Q: What is the target here?
A: A flagellar protein from the bacterium Paenibacillus, possibly one domain of it; flagella are the rotating filaments that bacteria swim with. The binder is a nanobody, a single antibody domain that usually grips through three loops, CDR1, CDR2 and CDR3. Both chains are numbered sequentially from their first residue.

Q: These are the two starting sequences.
Target: MALIHCLNCGRLMLEKPGYLCNDCLKRQQEDIKNIKAYLARNPRATLIEVQRETGVSLQTIRAMFSDPGLKK
Starting binder: QVQLQESGGGLVQPGGSLRLSCAASGRTFSGEAMSWFRQAPGKEREFVAVASRITGELFYADSVQGRFTVSRDDAKNTVYLQMNSLKPEDTAVYYCAILIYSLYEGPRLYWGQGTQVTVSS

Folding the sequences together gives this model.
């Protein structure tokens, strides 16, 4: 059983698939849910509008929209 | 697609130093978590170091703390692992990895091909 650091926040955690602590996983799930809900209502929203309305950091939003495997 | 290419591995005597590089292509990695892992023969892959995504603060496995340093060059889209005071126990294939957040697939960890580091008399 190995201790590692969460790749997102650096918190010490037991190693597990995905390499994120439970808090960062939970936050990430909520961010995705909120972004998807907003985009469903606002399909032409800019990244700045998404940030303002969801409270998700622009860093996270840029990463999600830059994924080469992103679906429409 | 994201591609990671490690370099800088090789054979070095105990007490020596090496500097590994991980060049990323397919996107800019400014603000992404860049991390290093290693796998010795017959062992599970293990965490070595990370520049955390949120703050960029550096974290290291206890076994390398004080000997290894992560740094990055955003202009070259490259992260480095400076390895000093190398020991035979550091012998492994070293992998870099980047955490990519995906809106539809969740977080995904992309891995490089690895570079061999051998520390031997």
């Amino acid at each position: 059983m190995a201790l590692i650091h969460c790749l997102n926040c650096g918190r010490l955690m037991l190693e597990k698939p995905g390499y994120l602590c439970n808090d960062c996983l939970k936050r990430q799930q909520e961010d995705i849910k909120n972004i998807k809900a907003y985009l469903a209502r606002n399909p032409r929203a800019t990244l700045i509008e998404v940030q303002r309305e969801t409270g998700v950091s622009l860093q996270t939003i840029r990463a999600m929209f830059s994924d080469p495997g992103l679906k429409k | 697609q994201v591609q990671l290419q490690e370099s800088g591995g090789g054979l070095v005597q105990p007490g020596g130093s090496l500097r590994l590089s991980c060049a990323a292509s397919g996107r800019t990695f400014s603000g992404e978590a860049m991390s290093w892992f290693r796998q010795a023969p017959g062992k599970e892959r293990e965490f070595v170091a990370v520049a955390s995504r949120i703050t960029g603060e550096l974290f290291y496995a206890d076994s390398v703390q004080g000997r290894f340093t992560v740094s990055r060059d955003d202009a070259k889209n490259t992260v480095y692992l400076q390895m000093n005071s190398l020991k035979p126990e550091d012998t492994a294939v070293y992998y870099c990895a980047i955490l990519i957040y995906s809106l539809y697939e969740g977080p995904r960890l992309y891995w490089g091909q690895g570079t061999q580091v051998t520390v031997s008399s």
Where does the nanobody sit?
A: It covers a mixed site. The target's Leu7, Tyr19 and Leu20 form one greasy patch, and its Ile32, Ile35, Met64 and Leu70 form another. Around them lie polar or charged residues: Asn8, Gln28, Lys36, Gln59, Thr60, Arg62 and Asp67. CDR2 lines up along Leu7 and Asn8, while CDR3 reaches across both patches.

Q: How far can these contacts and outcomes be trusted?
A: Structures and binding effects alike are calculated, not measured. Whether any of these designs really binds is unknown.

Q: The starting binder is the first template. What does L109Y do, near the base of CDR3?
A: It is predicted to be strongly harmful, so the template stays. Leu109 sits against the target's Leu7 and Tyr19, a greasy setting. Tyrosine is bulkier and carries a polar hydroxyl, which probably suits that spot poorly. The model finds no reliable placement for this design, so its new contacts can't be read.

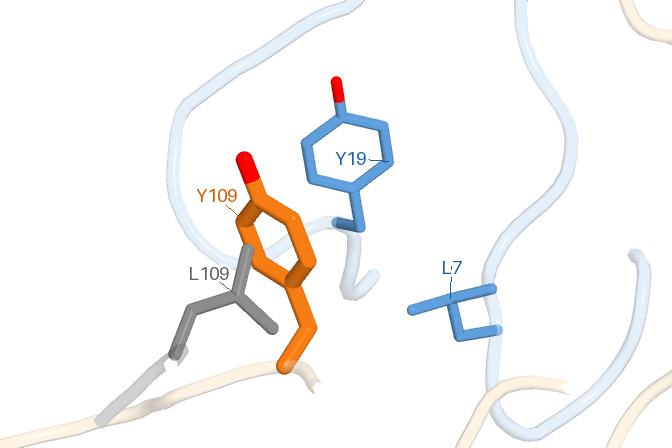
L109Y beside the target's Leu7 and Tyr19, with the old side chain in gray, the new one in orange and the target's residues in blue. These views use one predicted model apiece and draw its polar contacts as dashes; only those that persist from model to model count as bonds in the text.

Q: And a design with three mutations: F59H in CDR2, with L103E and P107H in CDR3?
A: The trio is predicted to be harmful, and the template is kept. Phe59 covers the target's His5 and Gly10, Pro107 touches Leu20 and Gln28, and Leu103 nestles among Ile32, Ile35, Lys36, Met64 and Leu70. A likely problem is Glu103, which brings a negative charge into a mostly greasy pocket. Still, the three come together, and the modelled pose is too uncertain to divide the blame.

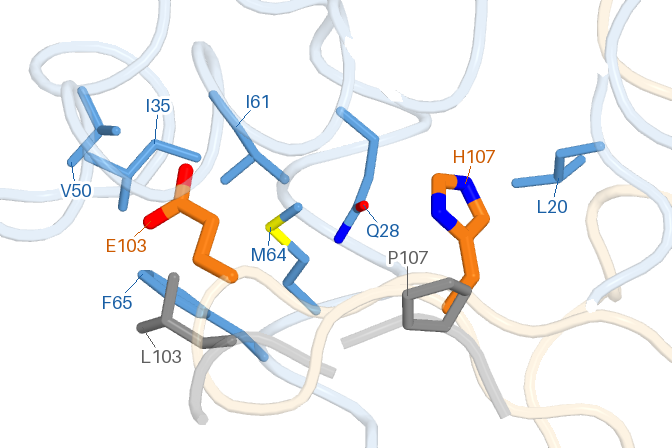
L103E and P107H, laid onto the earlier design's pose, near the target's Leu20, Gln28, Ile35 and Met64.

Q: What about I54V in CDR2 together with Y101G in CDR3?
A: Strongly harmful, by prediction; neither mutation is kept. Ile54 shares a backbone-to-backbone hydrogen bond with the target's Asn8 and touches Cys9. Tyr101 hydrogen-bonds to Asn8 and lies over Gln28 and Met64. Glycine has no side chain to do any of that, whereas valine is only slightly smaller than isoleucine. Y101G is therefore the likelier culprit, though the pair was not separated and the pose is unsettled.

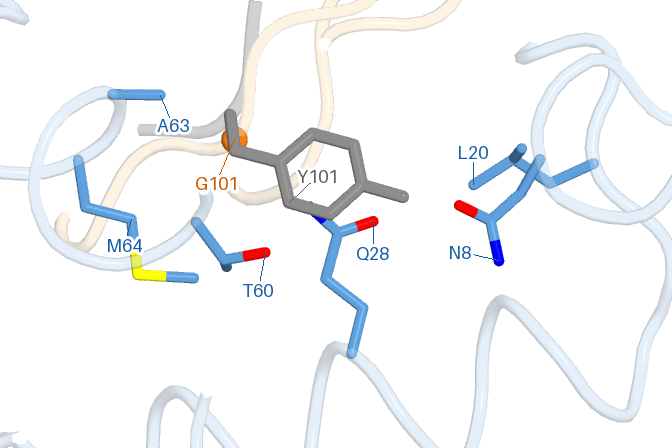
Y101G near the target's Asn8, Gln28 and Met64.

Q: Now a single mutation in CDR1, G31D?
A: It is predicted to be harmless, with about the same binding, so the template does not change. Gly31 offers a backbone hydrogen bond to the target's Gln59. Asp31 loses that bond but forms a salt bridge with Arg62, as opposite charges can. Elsewhere, Leu103 loses its touch on Lys36 and Tyr104 its hydrogen bond to the backbone of Lys72. The gain and the losses may roughly cancel.

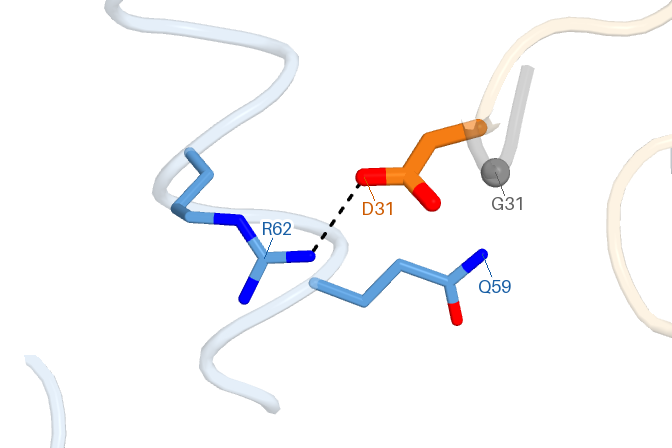
G31D beside the target's Gln59 and Arg62.

Q: Try S52Y and R53V in CDR2, plus P107V in CDR3.
A: This design is predicted to be harmful and is dropped. Arg53 is a busy residue: its side chain hydrogen-bonds to the target's Asn8 and Thr60, and its backbone bonds with Leu7, Asn8 and Gln59. Valine cannot replace the side chain's polar bonds, which probably hurts. Tyr52 is also far larger than the serine that touches Cys9. With no dependable pose, the shares remain unknown.

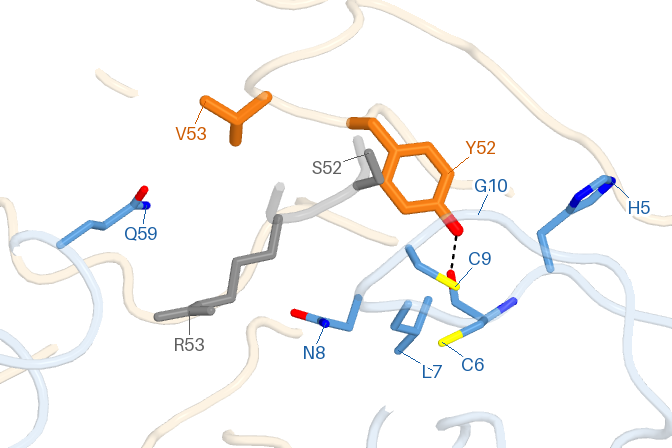
S52Y and R53V near the target's Leu7, Asn8, Cys9 and Gln59.

Q: And S52T alone, a smaller step at the same CDR2 position?
A: Predicted to be neutral; the template stands. Threonine adds one methyl group, and the side chain now touches the target's Leu7 instead of Cys9. Gly31 loses its backbone bond to Gln59, and Arg53 loses its backbone bonds to Asn8 and Gln59. Those losses look costly on paper, yet the predicted binding hardly moves, and the contacts do not say why.

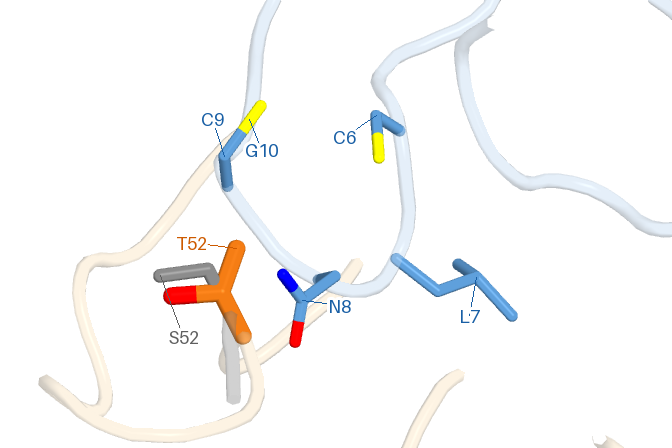
S52T near the target's Leu7, Asn8 and Cys9.

Q: What happens with A33L in CDR1 plus G106R and L109I in CDR3?
A: The combination is predicted to be harmful and goes no further. Ala33 is a small residue resting on the target's Leu7, Gly106 lies close to Gln28 and Ile32 with little contact, and Leu109 meets Leu7 and Tyr19. Leucine and arginine are much bulkier than what they replace, so crowding is a reasonable guess. L109I is the mildest change in size. The pose is too uncertain to test either idea.

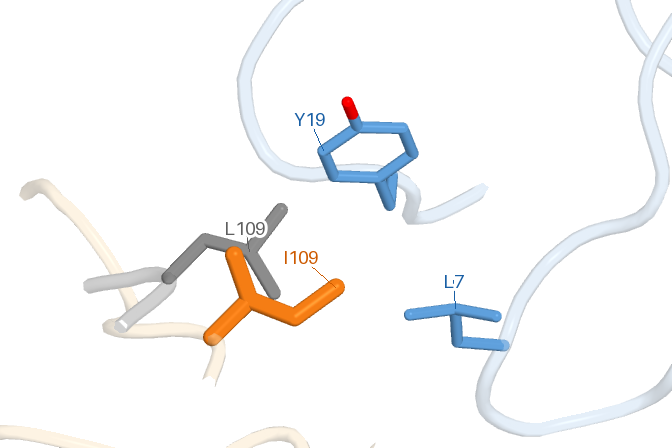
L109I beside the target's Leu7 and Tyr19.

Q: Next, G31D returns, now with I54L in CDR2 and Y104N in CDR3.
A: Together they are predicted to be helpful, and all three become part of the template. Asp31 now has both the salt bridge to the target's Arg62 and the backbone bond to Gln59. Leu54 repeats the contacts of Ile54 with Asn8 and Cys9. Asn104 gives up the tyrosine's contacts with Lys36, Leu70 and Lys71 and its bond to the backbone of Lys72. G31D alone was neutral, so the gain needs something more, but the contacts don't reveal what.

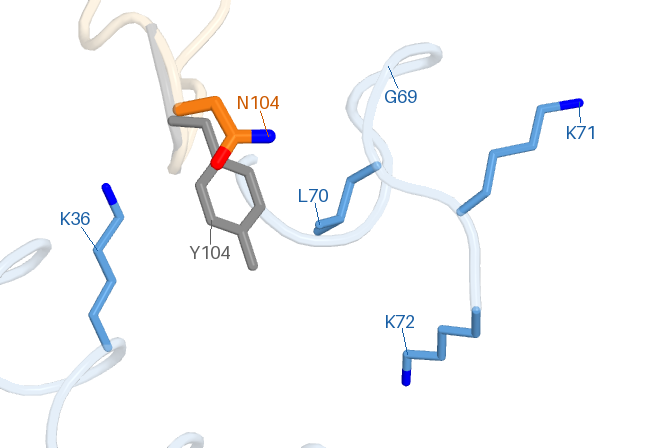
Y104N near the target's Lys36, Leu70, Lys71 and Lys72.

Q: On that new template, what does P107S do in CDR3?
A: Another mutation predicted to be helpful, and it is carried forward. Pro107 simply lies against the target's Leu20 and Gln28. Ser107 hydrogen-bonds to the backbone of Gly18 through its side chain and to Gln28 through its own backbone. A small polar residue seems to suit this edge better, since it can trade plain contact for hydrogen bonds.

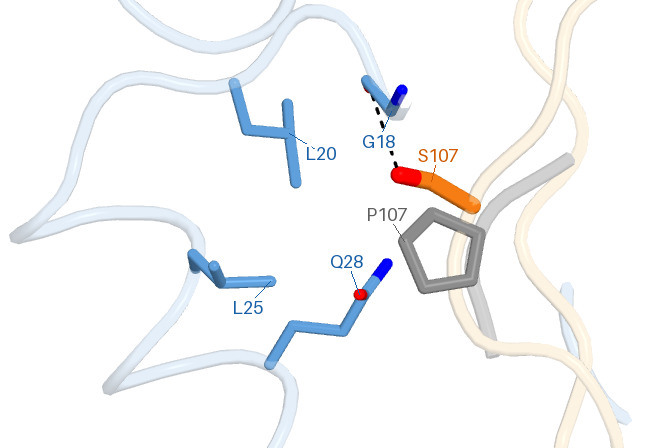
P107S near the target's Gly18, Leu20 and Gln28.

Q: Then E32L in CDR1?
A: Harmful, according to the prediction, so Glu32 remains. That residue only grazes the target's Ala63, and Leu32 has no lasting contact at all. Val2 and Ile100 of the binder gain contact with Pro68, and Tyr101 with Ala63, but Asp31 loses its backbone bond to Gln59. Perhaps a greasy side chain with no greasy partner is a poor exchange for a charged one here.

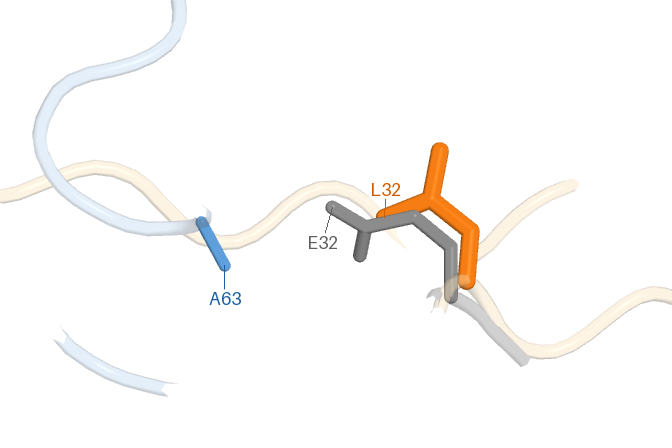
E32L beside the target's Ala63.

Q: How does L54G in CDR2 fare alongside S102K in CDR3?
A: The pair is predicted to be harmful, and the template keeps Leu54 and Ser102. Gly54 loses every steady contact, including the backbone pairing with the target's Asn8. Lys102 bonds to Ser66 rather than Asp67. The whole binder shifts, and Arg53 loses its side-chain bond to Asn8 and its hold on Gln59. Losing the leucine side chain may loosen CDR2, but S102K could contribute too.

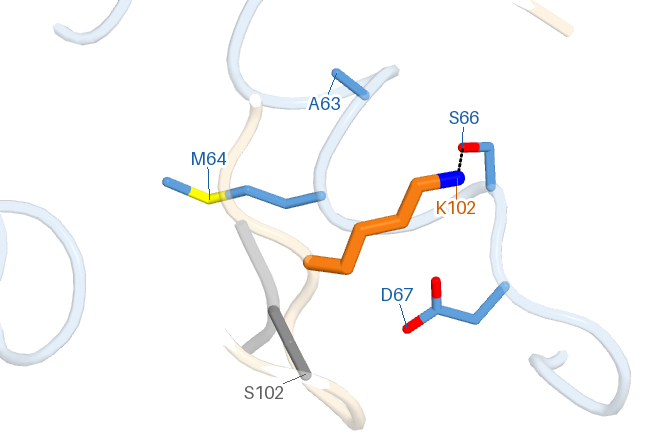
S102K near the target's Met64, Ser66 and Asp67.

Q: V50L in CDR2 and L103M in CDR3 both swap one greasy residue for another. Do they matter?
A: They are predicted to be harmful as a pair, so neither is adopted. Leu50 actually gains contact, touching the target's His5 as well as Leu7. Met103 keeps Ile35, Lys36, Met64 and Phe65 but loses Ile32, Leu70 and a backbone bond to Lys36. The leucine probably fills its pocket better than the longer, more flexible methionine, though V50L is not cleared.

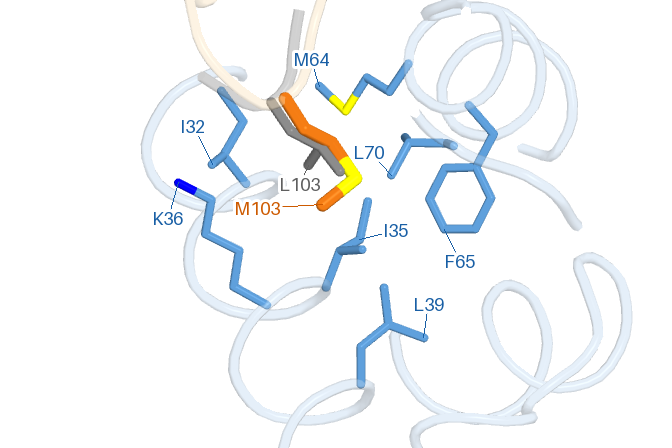
L103M among the target's Ile32, Ile35, Lys36, Met64 and Leu70.

Q: Consider three changes in CDR3: Y101F, S102G and L109V.
A: Predicted to be harmless overall, and the template is unchanged. Phe101 loses the hydrogen bond to the target's Asn8 but still lies against Asn8, Leu20, Gln28 and Met64. Gly102 gives up the bond to Asp67, and Val109 keeps Tyr19 while losing Leu7. Keeping the aromatic ring at 101 may limit the damage, but opposing effects could also be hidden in the sum.

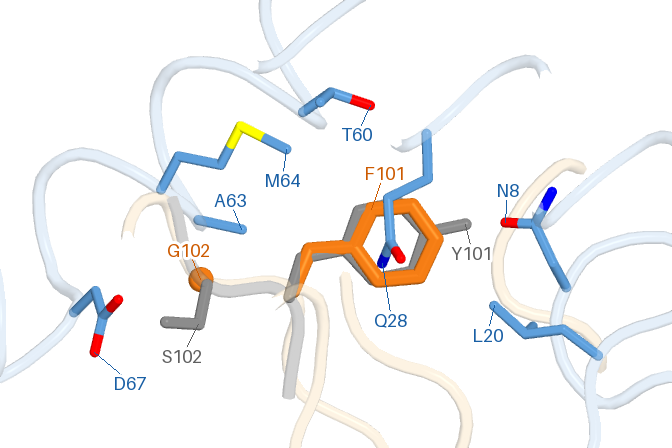
Y101F and S102G near the target's Asn8, Gln28, Met64 and Asp67.

Q: S52T comes back, this time with S102T in CDR3.
A: This design is predicted to be helpful and becomes the template. Thr52 settles against the target's Cys9, where Ser52 had only loose contact. Thr102 loses the serine's hydrogen bond to Asp67 but still rests on that residue. Both mutations add a methyl group, which may fill small gaps. S52T was neutral by itself in an earlier template, so S102T may matter more, but this design cannot settle it.

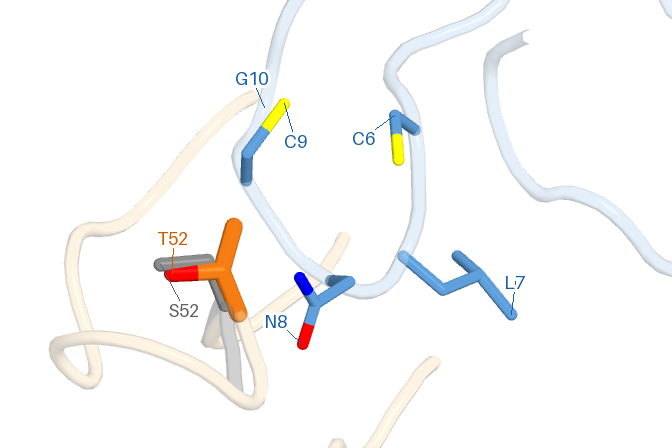
S52T near the target's Leu7, Asn8 and Cys9.

Q: And R53G in CDR2 with Y101L in CDR3?
A: Strongly harmful, the prediction says; the template keeps Arg53 and Tyr101. Gly53 retains the backbone pairing with the target's Leu7 and Asn8 but loses the side-chain bonds to Asn8 and Thr60 and the backbone bond to Gln59. Leu101 gains Ile32 but loses the bond to Asn8 and the contact with Leu20. Lost polar bonds likely explain much of the drop, with the split between the two unknown.

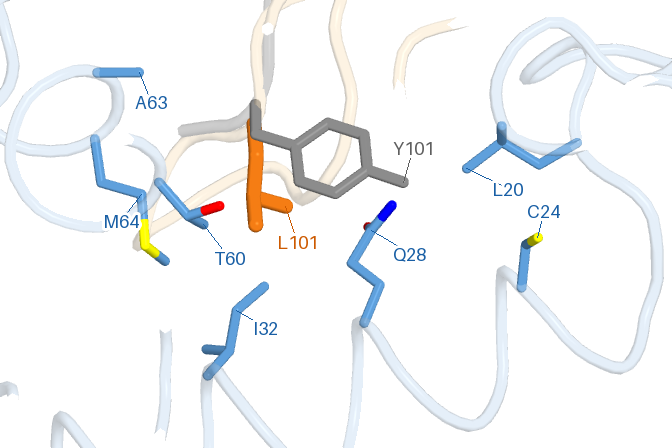
Y101L near the target's Leu20, Gln28, Ile32 and Met64.

Q: What does E32D do in CDR1, where the charge stays but the side chain shortens?
A: It is predicted to be helpful, and Asp32 joins the template. It still only grazes the target's Ala63, so the benefit is not in its own contacts. The binder's Arg27, however, gains hydrogen bonds to the backbone of Ala63 and Ser66, while Leu54 loses Cys9. The shorter acid may leave Arg27 better placed, but that is a tentative reading.

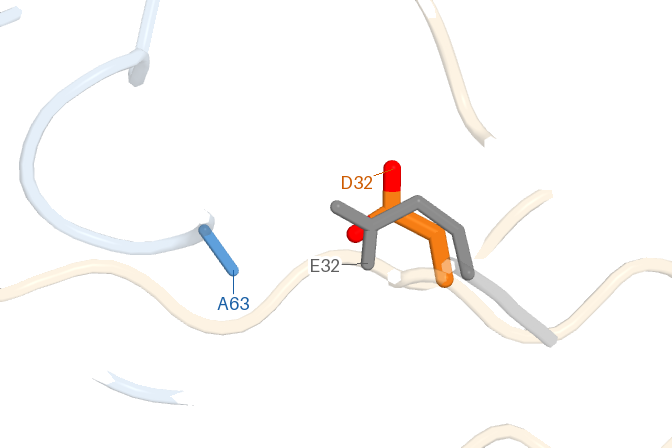
E32D beside the target's Ala63.

Q: Would S107L add useful greasy contact in CDR3?
A: It adds contact, yet it is predicted to be strongly harmful, so Ser107 stays. Leu107 touches the target's Asn8, Leu20 and Gln28 and has a backbone bond to Gln28. In exchange, the serine side chain's bond to Gln28 disappears, Asp31 loses its bond to Gln59, Arg27 its bond to the backbone of Ser66, and Ala33 its contact with Leu7. A bulky greasy residue seems out of place beside polar Gln28 and Asn8.

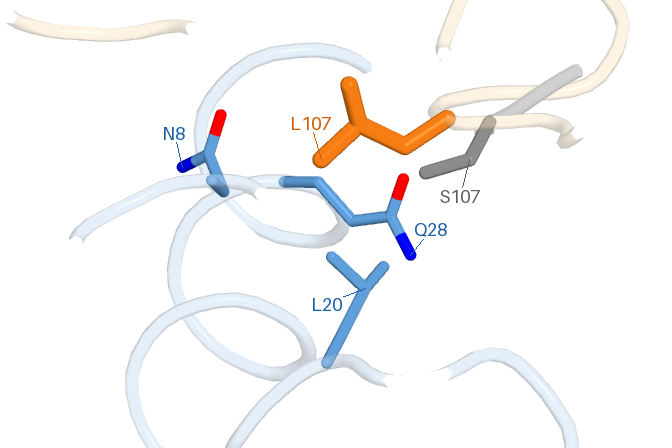
S107L near the target's Asn8, Leu20 and Gln28.

Q: And T102S, which takes CDR3 position 102 back to serine?
A: Strongly harmful by prediction, so Thr102 is retained. Ser102 regains a hydrogen bond to the target's Asp67 but gives up the threonine's contact with it, and Ser107 loses its bond to Gln28. Only a methyl group is removed here, so that group appears to matter in this template. The contacts alone would not have forecast so large a drop.

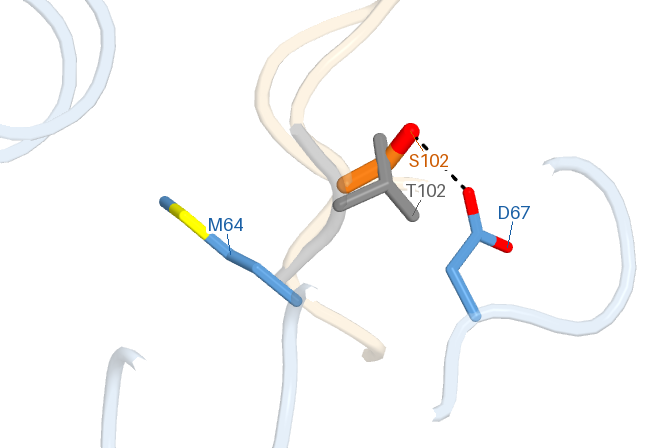
T102S near the target's Met64 and Asp67.

Q: Which design is the overall best, then?
A: The template holding G31D, E32D, S52T, I54L, S102T, Y104N and P107S, which is predicted to bind far better than the starting binder.
Final binder: QVQLQESGGGLVQPGGSLRLSCAASGRTFSDDAMSWFRQAPGKEREFVAVATRLTGELFYADSVQGRFTVSRDDAKNTVYLQMNSLKPEDTAVYYCAILIYTLNEGSRLYWGQGTQVTVSS

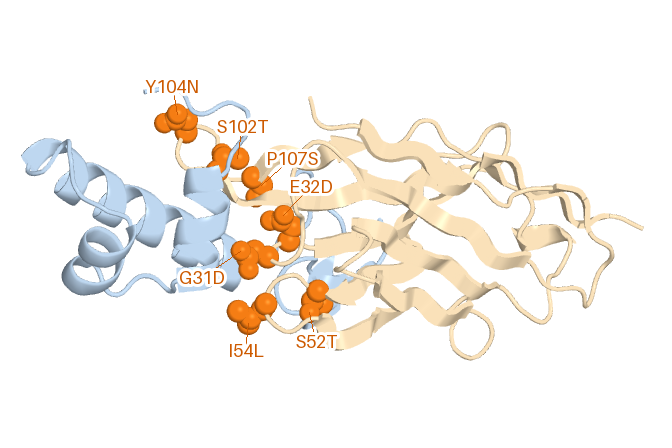
The whole final complex, with the target in pale blue, the binder in pale orange and the side chains that differ from the start as orange spheres.

Q: What does this target want from a binder?
A: The predictions favor greasy side chains on the greasy patches: Leu103 among the target's Ile32, Ile35 and Met64, Leu109 against Tyr19, and Phe59 over His5 and Gly10. Avoid tyrosine at 109; charge at 103 also looks risky, though it was tried only in company. In CDR2, Arg53 should keep its polar bonds to Asn8, Gln59 and Thr60, with a greasy residue such as Leu54 beside it. Tyr101 can bond to Asn8 and cover Leu20, Gln28 and Met64; phenylalanine was tolerated in a group, while designs with glycine or leucine there fared badly.

At the polar edges, small differences count. Position 107 favors serine near Gln28, not bulky leucine. Position 102 favors threonine against Asp67, even over serine. In CDR1, an acid at 31 can pair with Arg62, and a short acid at 32 is favored over glutamate or leucine. Small residues at 33 and 52 are the safer choice, though their larger replacements were tried only in combinations. More contact is not automatically better: what matters is a side chain whose size and polarity match the patch it meets.